A minibinder against a HEPN AbiU2-like protein

We start with a 94-residue minibinder that rests mainly its first and third helices against a HEPN AbiU2-like domain-containing protein from Erythrobacteraceae.

The target sequence, possibly one domain of that protein: MSEPTPQEDYEKRLRRFVVMVHGQEGLIAKLAIFREVVRHYRERGDGLWEISPPLYFFARAMQTDVLLALARILEEKQRSWGNLEKFLDFSAANSGRIVWKNGQFSEAVAFKHKSALATHSDIIASIRGRRDKVIAHLDRKYFFDPEAVEDDFPLADEAMIALANEIIKILHEHERGVSDSWSFHLAEFYQIGVDNMIRSLEDIARQKKRGA

The starting binder: SQALLNKLTWKFLKVYEKDVETGDYDKDRLAEIAFQMAAEARKLGQDRLLKFLIRLAWRIASVMSPDKRREVIERAYREFGDFIEENGLVPDDN

Predicted structure:
């Protein structure tokens, strides 16, 4: 059985990350749904709860799902084979044997992307901590003192979104470099769908209130 | 109708999912479905969706050959020109 060339291996790895991000259940879809529900919550406050109580729970579930998707992509190098940092290291180590159709790939591109991720190091640490100590396993400290979670693993929605956008940008640069065709950013498509759903529920609630 | 728009939306997402998995994007088919969705969105008065679908068509065209890109742009103006001009939805240059 022959081993793949570095170019073939690079393209296969990249494709897996593009699927994890752009696929039907990928990071972009999850993030778009989460952001749109949060936007409606901020606009309506407790009014959204009165329109449809499950929407609050869906927002919280989507927040966790986004967190875990990020944790998977950014898993520690020693813990998994399929993490973004290993992909960047692989691409740097093989830079002389990776060919881009659009622009020139070099070790500097990989280092630029690693540096961009490093600007989010605190948020990455918080995501990993929450995964390990609170979500996948509830550590004794956080079982008895749930308020300590935010102190030890601060995670603002905006910071999580910024990290997600960085990952999307990094992978897009690789995809556009290696190929003449690339994925389309469909976030707004999902956001419009969520917006339409919430407005429909609002209309139903308004009709019931008038009918009552 | 909304039912037809929902069916086209699902069709688009199914084609896109397969293309994302393979990396071989069927740009002609994706553009065609996007235009069919746009026609339904216009009938339903869903202007936000129509704006997005036109921008999506621009994104798809940007990775097509020059001849195909022109065809997509010409079709968009032929079918939605008044809406495009009213909303400033000028195609991006490649």
């Amino acid at each position: 059985m022959s081993e793949p060339t570095p170019q073939e291996d690079y393209e296969k790895r990249l494709r897996r990350f593009v699927v994890m991000v752009h696929g039907q259940e990928g990071l972009i879809a999850k993030l778009a749904i989460f952001r749109e529900v949060v936007r409606h919550y901020r606009e309506r406050g407790d009014g959204l709860w009165e329109i449809s109580p499950p929407l609050y729970f869906f927002a919280r579930a989507m927040q966790t799902d986004v967190l875990l998707a990020l944790a998977r992509i950014l898993e520690e190098k020693q813990r998994s084979w399929g993490n973004l940092e290993k992909f960047l290291d692989f691409s740097a180590a093989n830079s002389g044997r990776i060919v881009w159709k659009n622009g020139q790939f070099s070790e500097a591109v990989a280092f630029k992307h690693k540096s961009a991720l490093a600007t989010h190091s605190d948020i990455i640490a918080s995501i990993r901590g929450r995964r390990d100590k609170v979500i996948a396993h509830l550590d004794r400290k956080y079982f008895f003192d749930p308020e300590a979670v935010e102190d030890d693993f601060p995670l603002a929605d905006e910071a999580m979104i910024a990290l997600a956008n960085e990952i999307i940008k990094i992978l897009h640069e690789h995809e556009r470099g290696v190929s003449d065709s690339w994925s389309f950013h469909l976030a707004e498509f999902y956001q419009i769908g969520v917006d339409n759903m919430i407005r429909s529920l609002e209309d139903i609630a308004r009709q019931k209130k008038r009918g009552a | 109708s909304q039912a037809l728009l929902n069916k086209l939306t699902w069709k688009f997402l199914k084609v896109y999912e397969k293309d994302v998995e393979t990396g071989d994007y069927d740009k002609d088919r994706l553009a065609e479905i996007a235009f069919q969705m746009a026609a339904e969105a216009r009938k339903l008065g869903q202007d936000r969706l129509l704006k997005f679908l036109i921008r999506l068509a621009w994104r798809i065209a940007s990775v097509m050959s020059p001849d195909k890109r022109r065809e997509v742009i010409e079709r968009a103006y032929r079918e939605f020109g008044d809406f495009i001009e009213e909303n400033g939805l000028v195609p991006d240059d490649n």

Both helices cover a hydrophobic patch formed by target F184, L186, F189 and I192. Around it, binder Y25 reaches from a loop to target R15 and E175, while binder R48 and R55 meet acidic side chains. All structures and outcomes here are computed rather than measured, and real binding may differ. Each round edits the best binder so far, which we call the template.

Once Y16E is introduced, the design becomes a weaker binder in the prediction. The tyrosine in helix 1 lies against target F184 and L186 and hydrogen-bonds to the F184 backbone. Glutamate keeps only the L186 contact, and its charge probably suits this oily surface poorly.

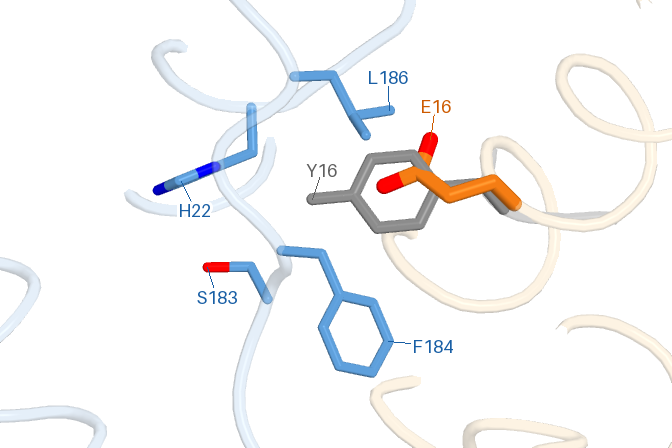
Y16E, with the old side chain gray, the new one orange, and target H22, F184 and L186 blue. These views use one predicted model apiece and draw its polar contacts as dashes; some don't hold up in repeat predictions, and the text doesn't count them.

Should we make E17R/V20A/Y25L, recognition is expected to deteriorate sharply. Arginine loses a hydrogen bond to the target Q24 backbone, alanine gives up valine's fit against target V18, V19 and H22, and leucine cannot bond to target R15 and E175. Any of these losses could contribute.

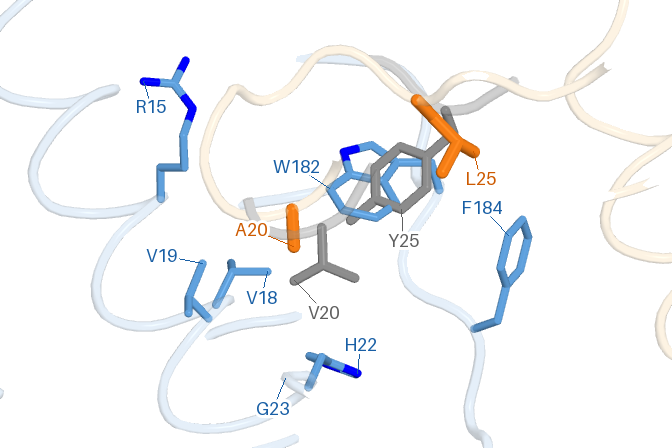
Y25L and V20A near target R15, V19, H22 and F184.

Predicted affinity following R48Y/L49V decreases relative to the template. In helix 3, tyrosine forfeits arginine's salt bridges to target E36, E188 and D195, while the shorter valine leaves target F189 and only grazes I192. Both charge pairing and hydrophobic reach may matter.

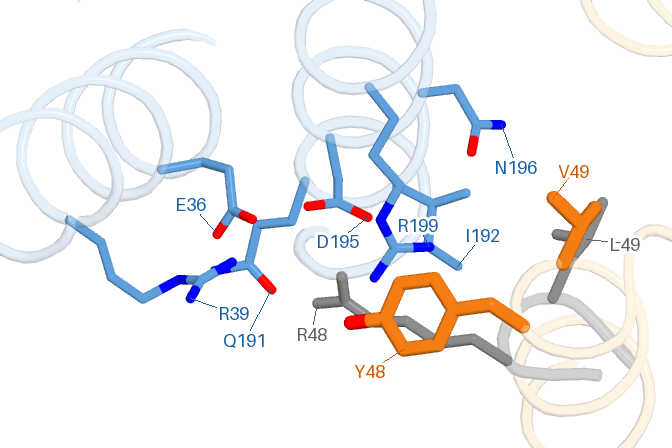
R48Y/L49V beside target E36, R39, I192 and D195.

With E17N/G23Y/L56I introduced, modelled affinity falls. Asparagine keeps the bond to target Q24, and isoleucine contacts target F184 instead of L186. The new loop tyrosine settles against target R15 and bonds to E175, but binder V20 and Y25 lose their bonds to R15, suggesting competition for that spot.

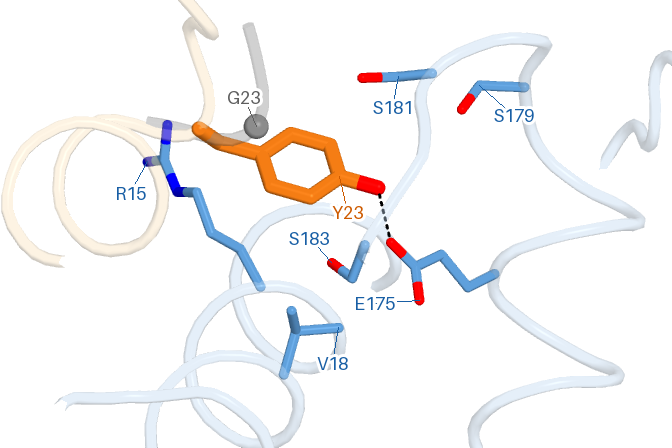
Binder G23Y among target R15, E175 and S181.

Once R59N is in place, we have a tighter predicted binder. The helix 3 arginine bonds to the target H185 backbone, whereas asparagine merely brushes target F184, so the contacts do not explain the gain. R59N joins the template.

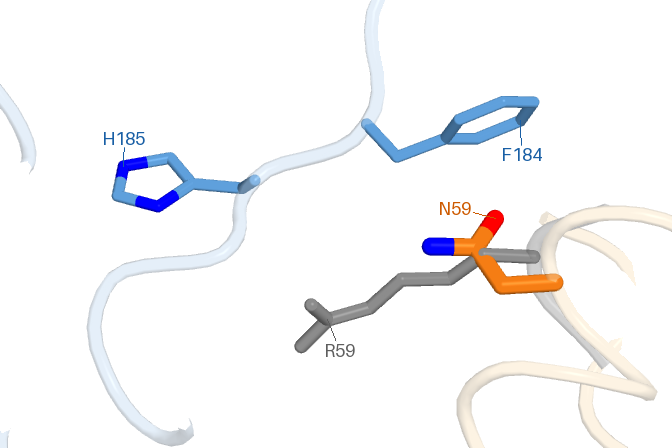
R59N next to target F184 and H185.

Make M37A/L49S/F52M, and computed recognition deteriorates greatly. All three original side chains touch target F189, and none of their replacements does. Serine finds a hydrogen bond to target N196, but that seems poor compensation for uncovering an aromatic ring.

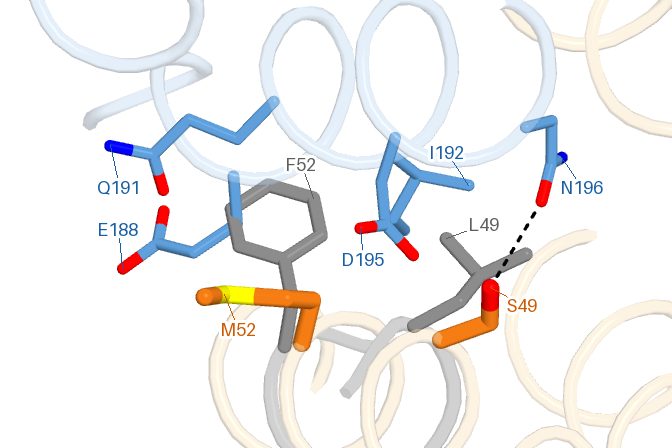
F52M and L49S near target E188, I192 and N196, with the old binder overlaid on the new pose.

Expected affinity after E17L stays about level with the template. Leucine preserves glutamate's contact with target Q24 and adds target G23, so a charge appears unnecessary here. Binder Y25 loses its bonds to target R15 and E175, while binder Y16 gains one to target H22. We leave the template unchanged.

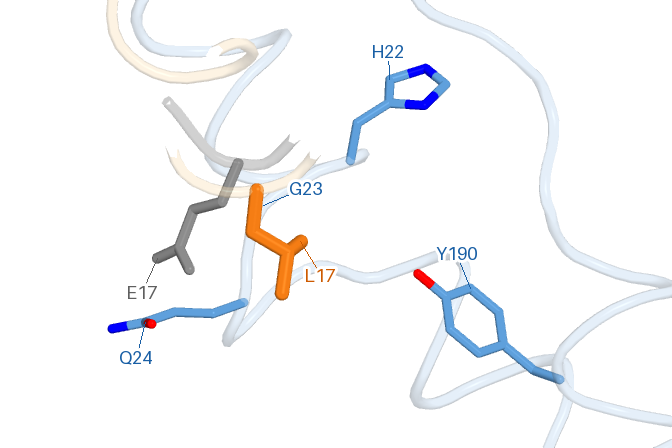
E17L beside target G23, Q24 and Y190.

With L49V/R55Q introduced, predicted affinity drops. Valine again falls short of target F189, and glutamine abandons the salt bridge to target E188. L49V has now appeared in two losing rounds, though never alone, so its share is uncertain.

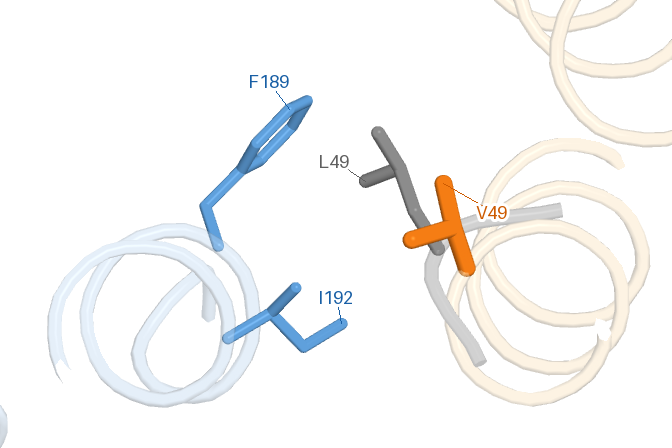
L49V facing target F189 and I192.

Once T9S/E17Y is introduced, the design is predicted to bind more tightly. Serine touches target F189 just as threonine does. Where glutamate meets only target Q24, tyrosine spreads across target G23 and Q24 and hydrogen-bonds to Y190. That broader contact may help, but we cannot separate the edits, and both enter the template.

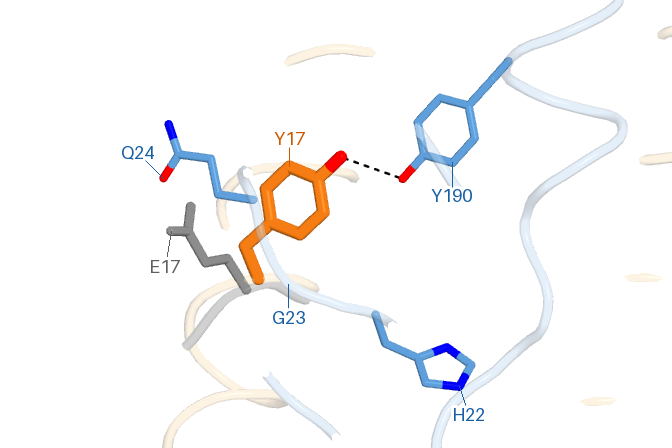
E17Y with target G23, Q24 and Y190.

Should Y25L be made alone, modelled recognition deteriorates. Tyrosine lies along target S181, W182 and S183, bonding to R15, E175 and the S183 backbone. Leucine trades all this for contact with target F184. The site apparently suits a ring with a polar tip.

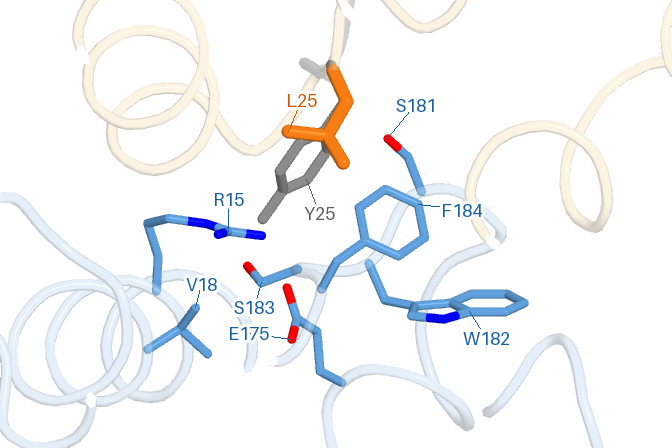
Y25L amid target R15, E175, W182 and F184.

Computed affinity following F12V/L13E drops far below the template's. Valine loses phenylalanine's hold on target L186. Glutamate loses leucine's contact with target Y190 and puts a charge against F189, which is probably costly. Several hydrogen bonds from binder Y25 disappear too.

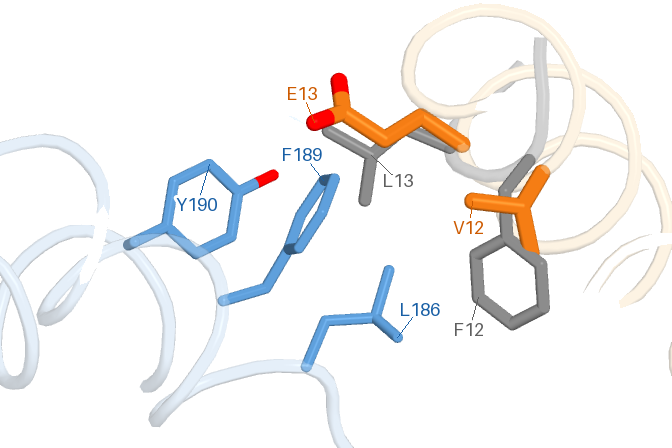
F12V/L13E opposite target L186, F189 and Y190.

With Y17F introduced, expected affinity holds roughly steady. The ring still covers target G23 and Q24, but without the hydroxyl there is no bond to target Y190. That bond therefore seems dispensable. The template keeps tyrosine.

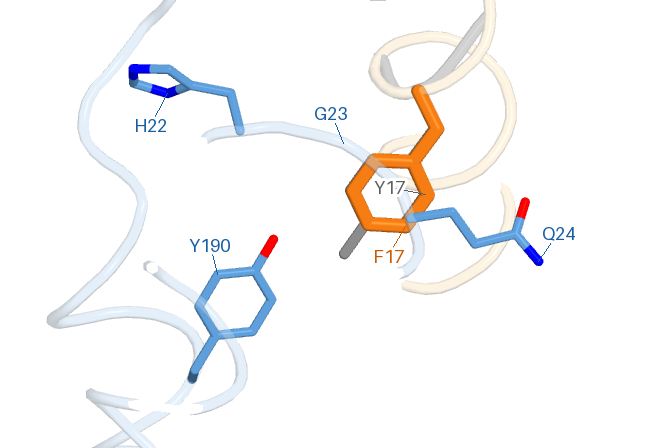
Y17F alongside target G23, Q24 and Y190.

Once L13V/N94K is made, predicted binding weakens. Valine retains target F189 but no longer reaches Y190. At the binder's tail, asparagine only skims target R176 and W182, and lysine finds no lasting partner. The shortening at position 13 is a plausible cause, though it is not isolated.

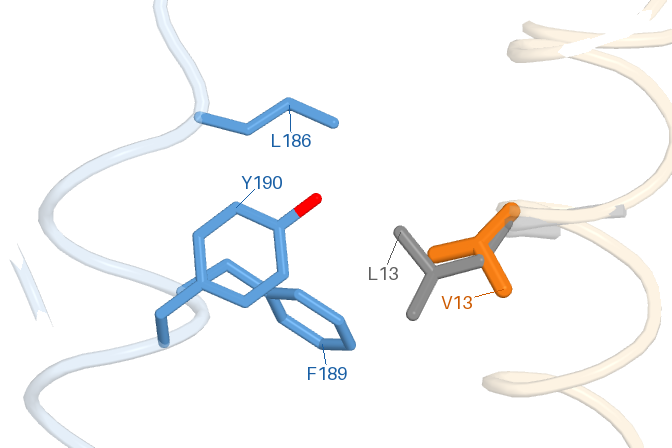
L13V near target L186, F189 and Y190.

Should we make N94Q, recognition is predicted to continue much as before. Glutamine loses the faint contacts with target R176 and W182, suggesting that they contribute little. The edit is not carried forward.

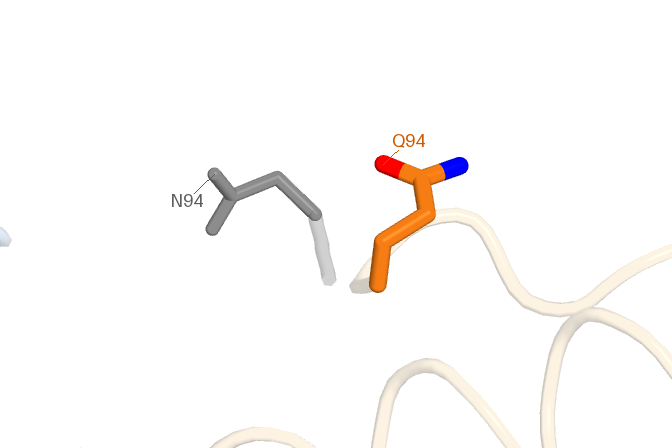
N94Q, with the old binder overlaid on the new pose and no target residue near enough to draw.

Modelled affinity after M37L/L49Y/L56Q decreases against the template. Tyrosine preserves the contacts with target F189 and I192, but leucine at binder position 37 loses methionine's reach to F189. Glutamine leaves target L186 for F184, and binder F12 also lets go of L186. Thinner hydrophobic cover may explain the result.

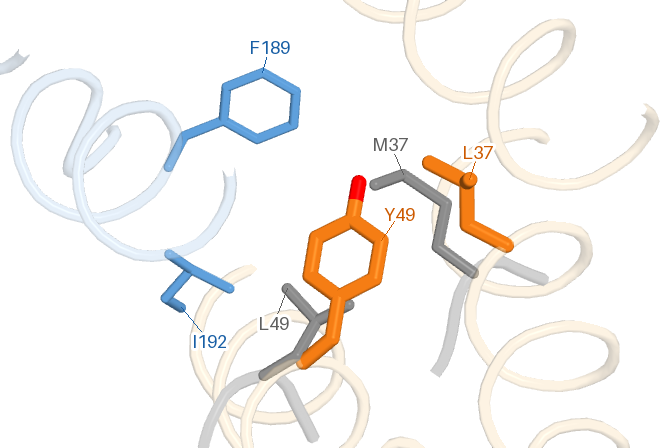
L49Y and M37L by target F189 and I192.

With A34V/W58F/V63Q introduced, predicted affinity rises. Binder positions 34 and 58 have no stable target contact before or after. At 63, valine rests on target S181, W182 and F184, while glutamine stays against W182 and bonds to its backbone. Binder F12 and L30 also gain contact with target F184, and binder K27 bonds to target S181. Indirect effects are possible, so the three edits share the credit, and all are kept.

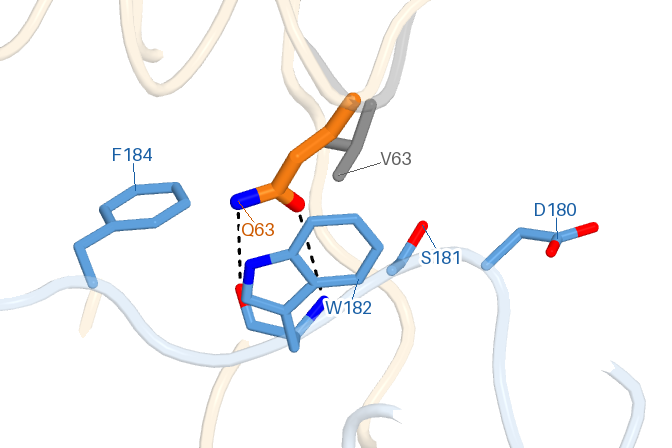
V63Q near target S181, W182 and F184.

That gives us the best design, T9S/E17Y/A34V/W58F/R59N/V63Q, which has a confidently modelled interface and is predicted to bind far better than the start.

Its sequence: SQALLNKLSWKFLKVYYKDVETGDYDKDRLAEIVFQMAAEARKLGQDRLLKFLIRLAFNIASQMSPDKRREVIERAYREFGDFIEENGLVPDDN

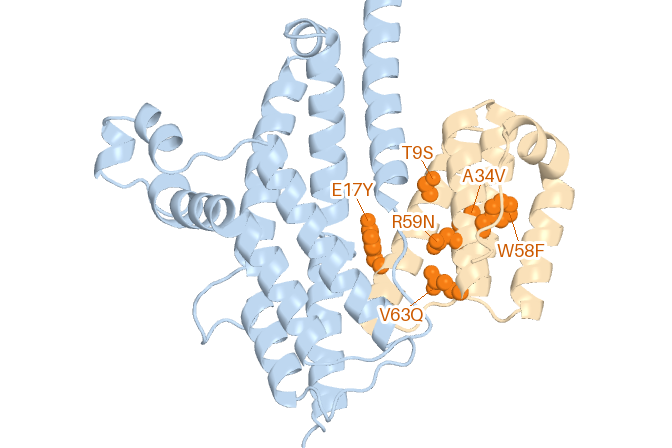
The whole final complex, with the target pale blue, the binder pale orange and side chains changed from the start as orange spheres.

So what does this target want? The predictions favor generous hydrophobic cover over target F184, L186, F189 and I192, supplied by binder F12, L13, Y16, L49, F52, L56 and I60. Around that core, they favor tyrosine at binder position 25, and they support keeping binder V20 against target V18, V19 and H22, and binder R48 by target E188 and D195. Either tyrosine or phenylalanine serves at binder position 17, asparagine beats arginine at 59, and glutamine at 63 belongs to a favorable combination.

The predictions discourage shortening the core side chains, making them polar or charged, crowding target R15, and removing the salt bridges to target E188. Much of that evidence comes from combined edits, so the clearest single-position warnings concern the binder's tyrosines at 16 and 25.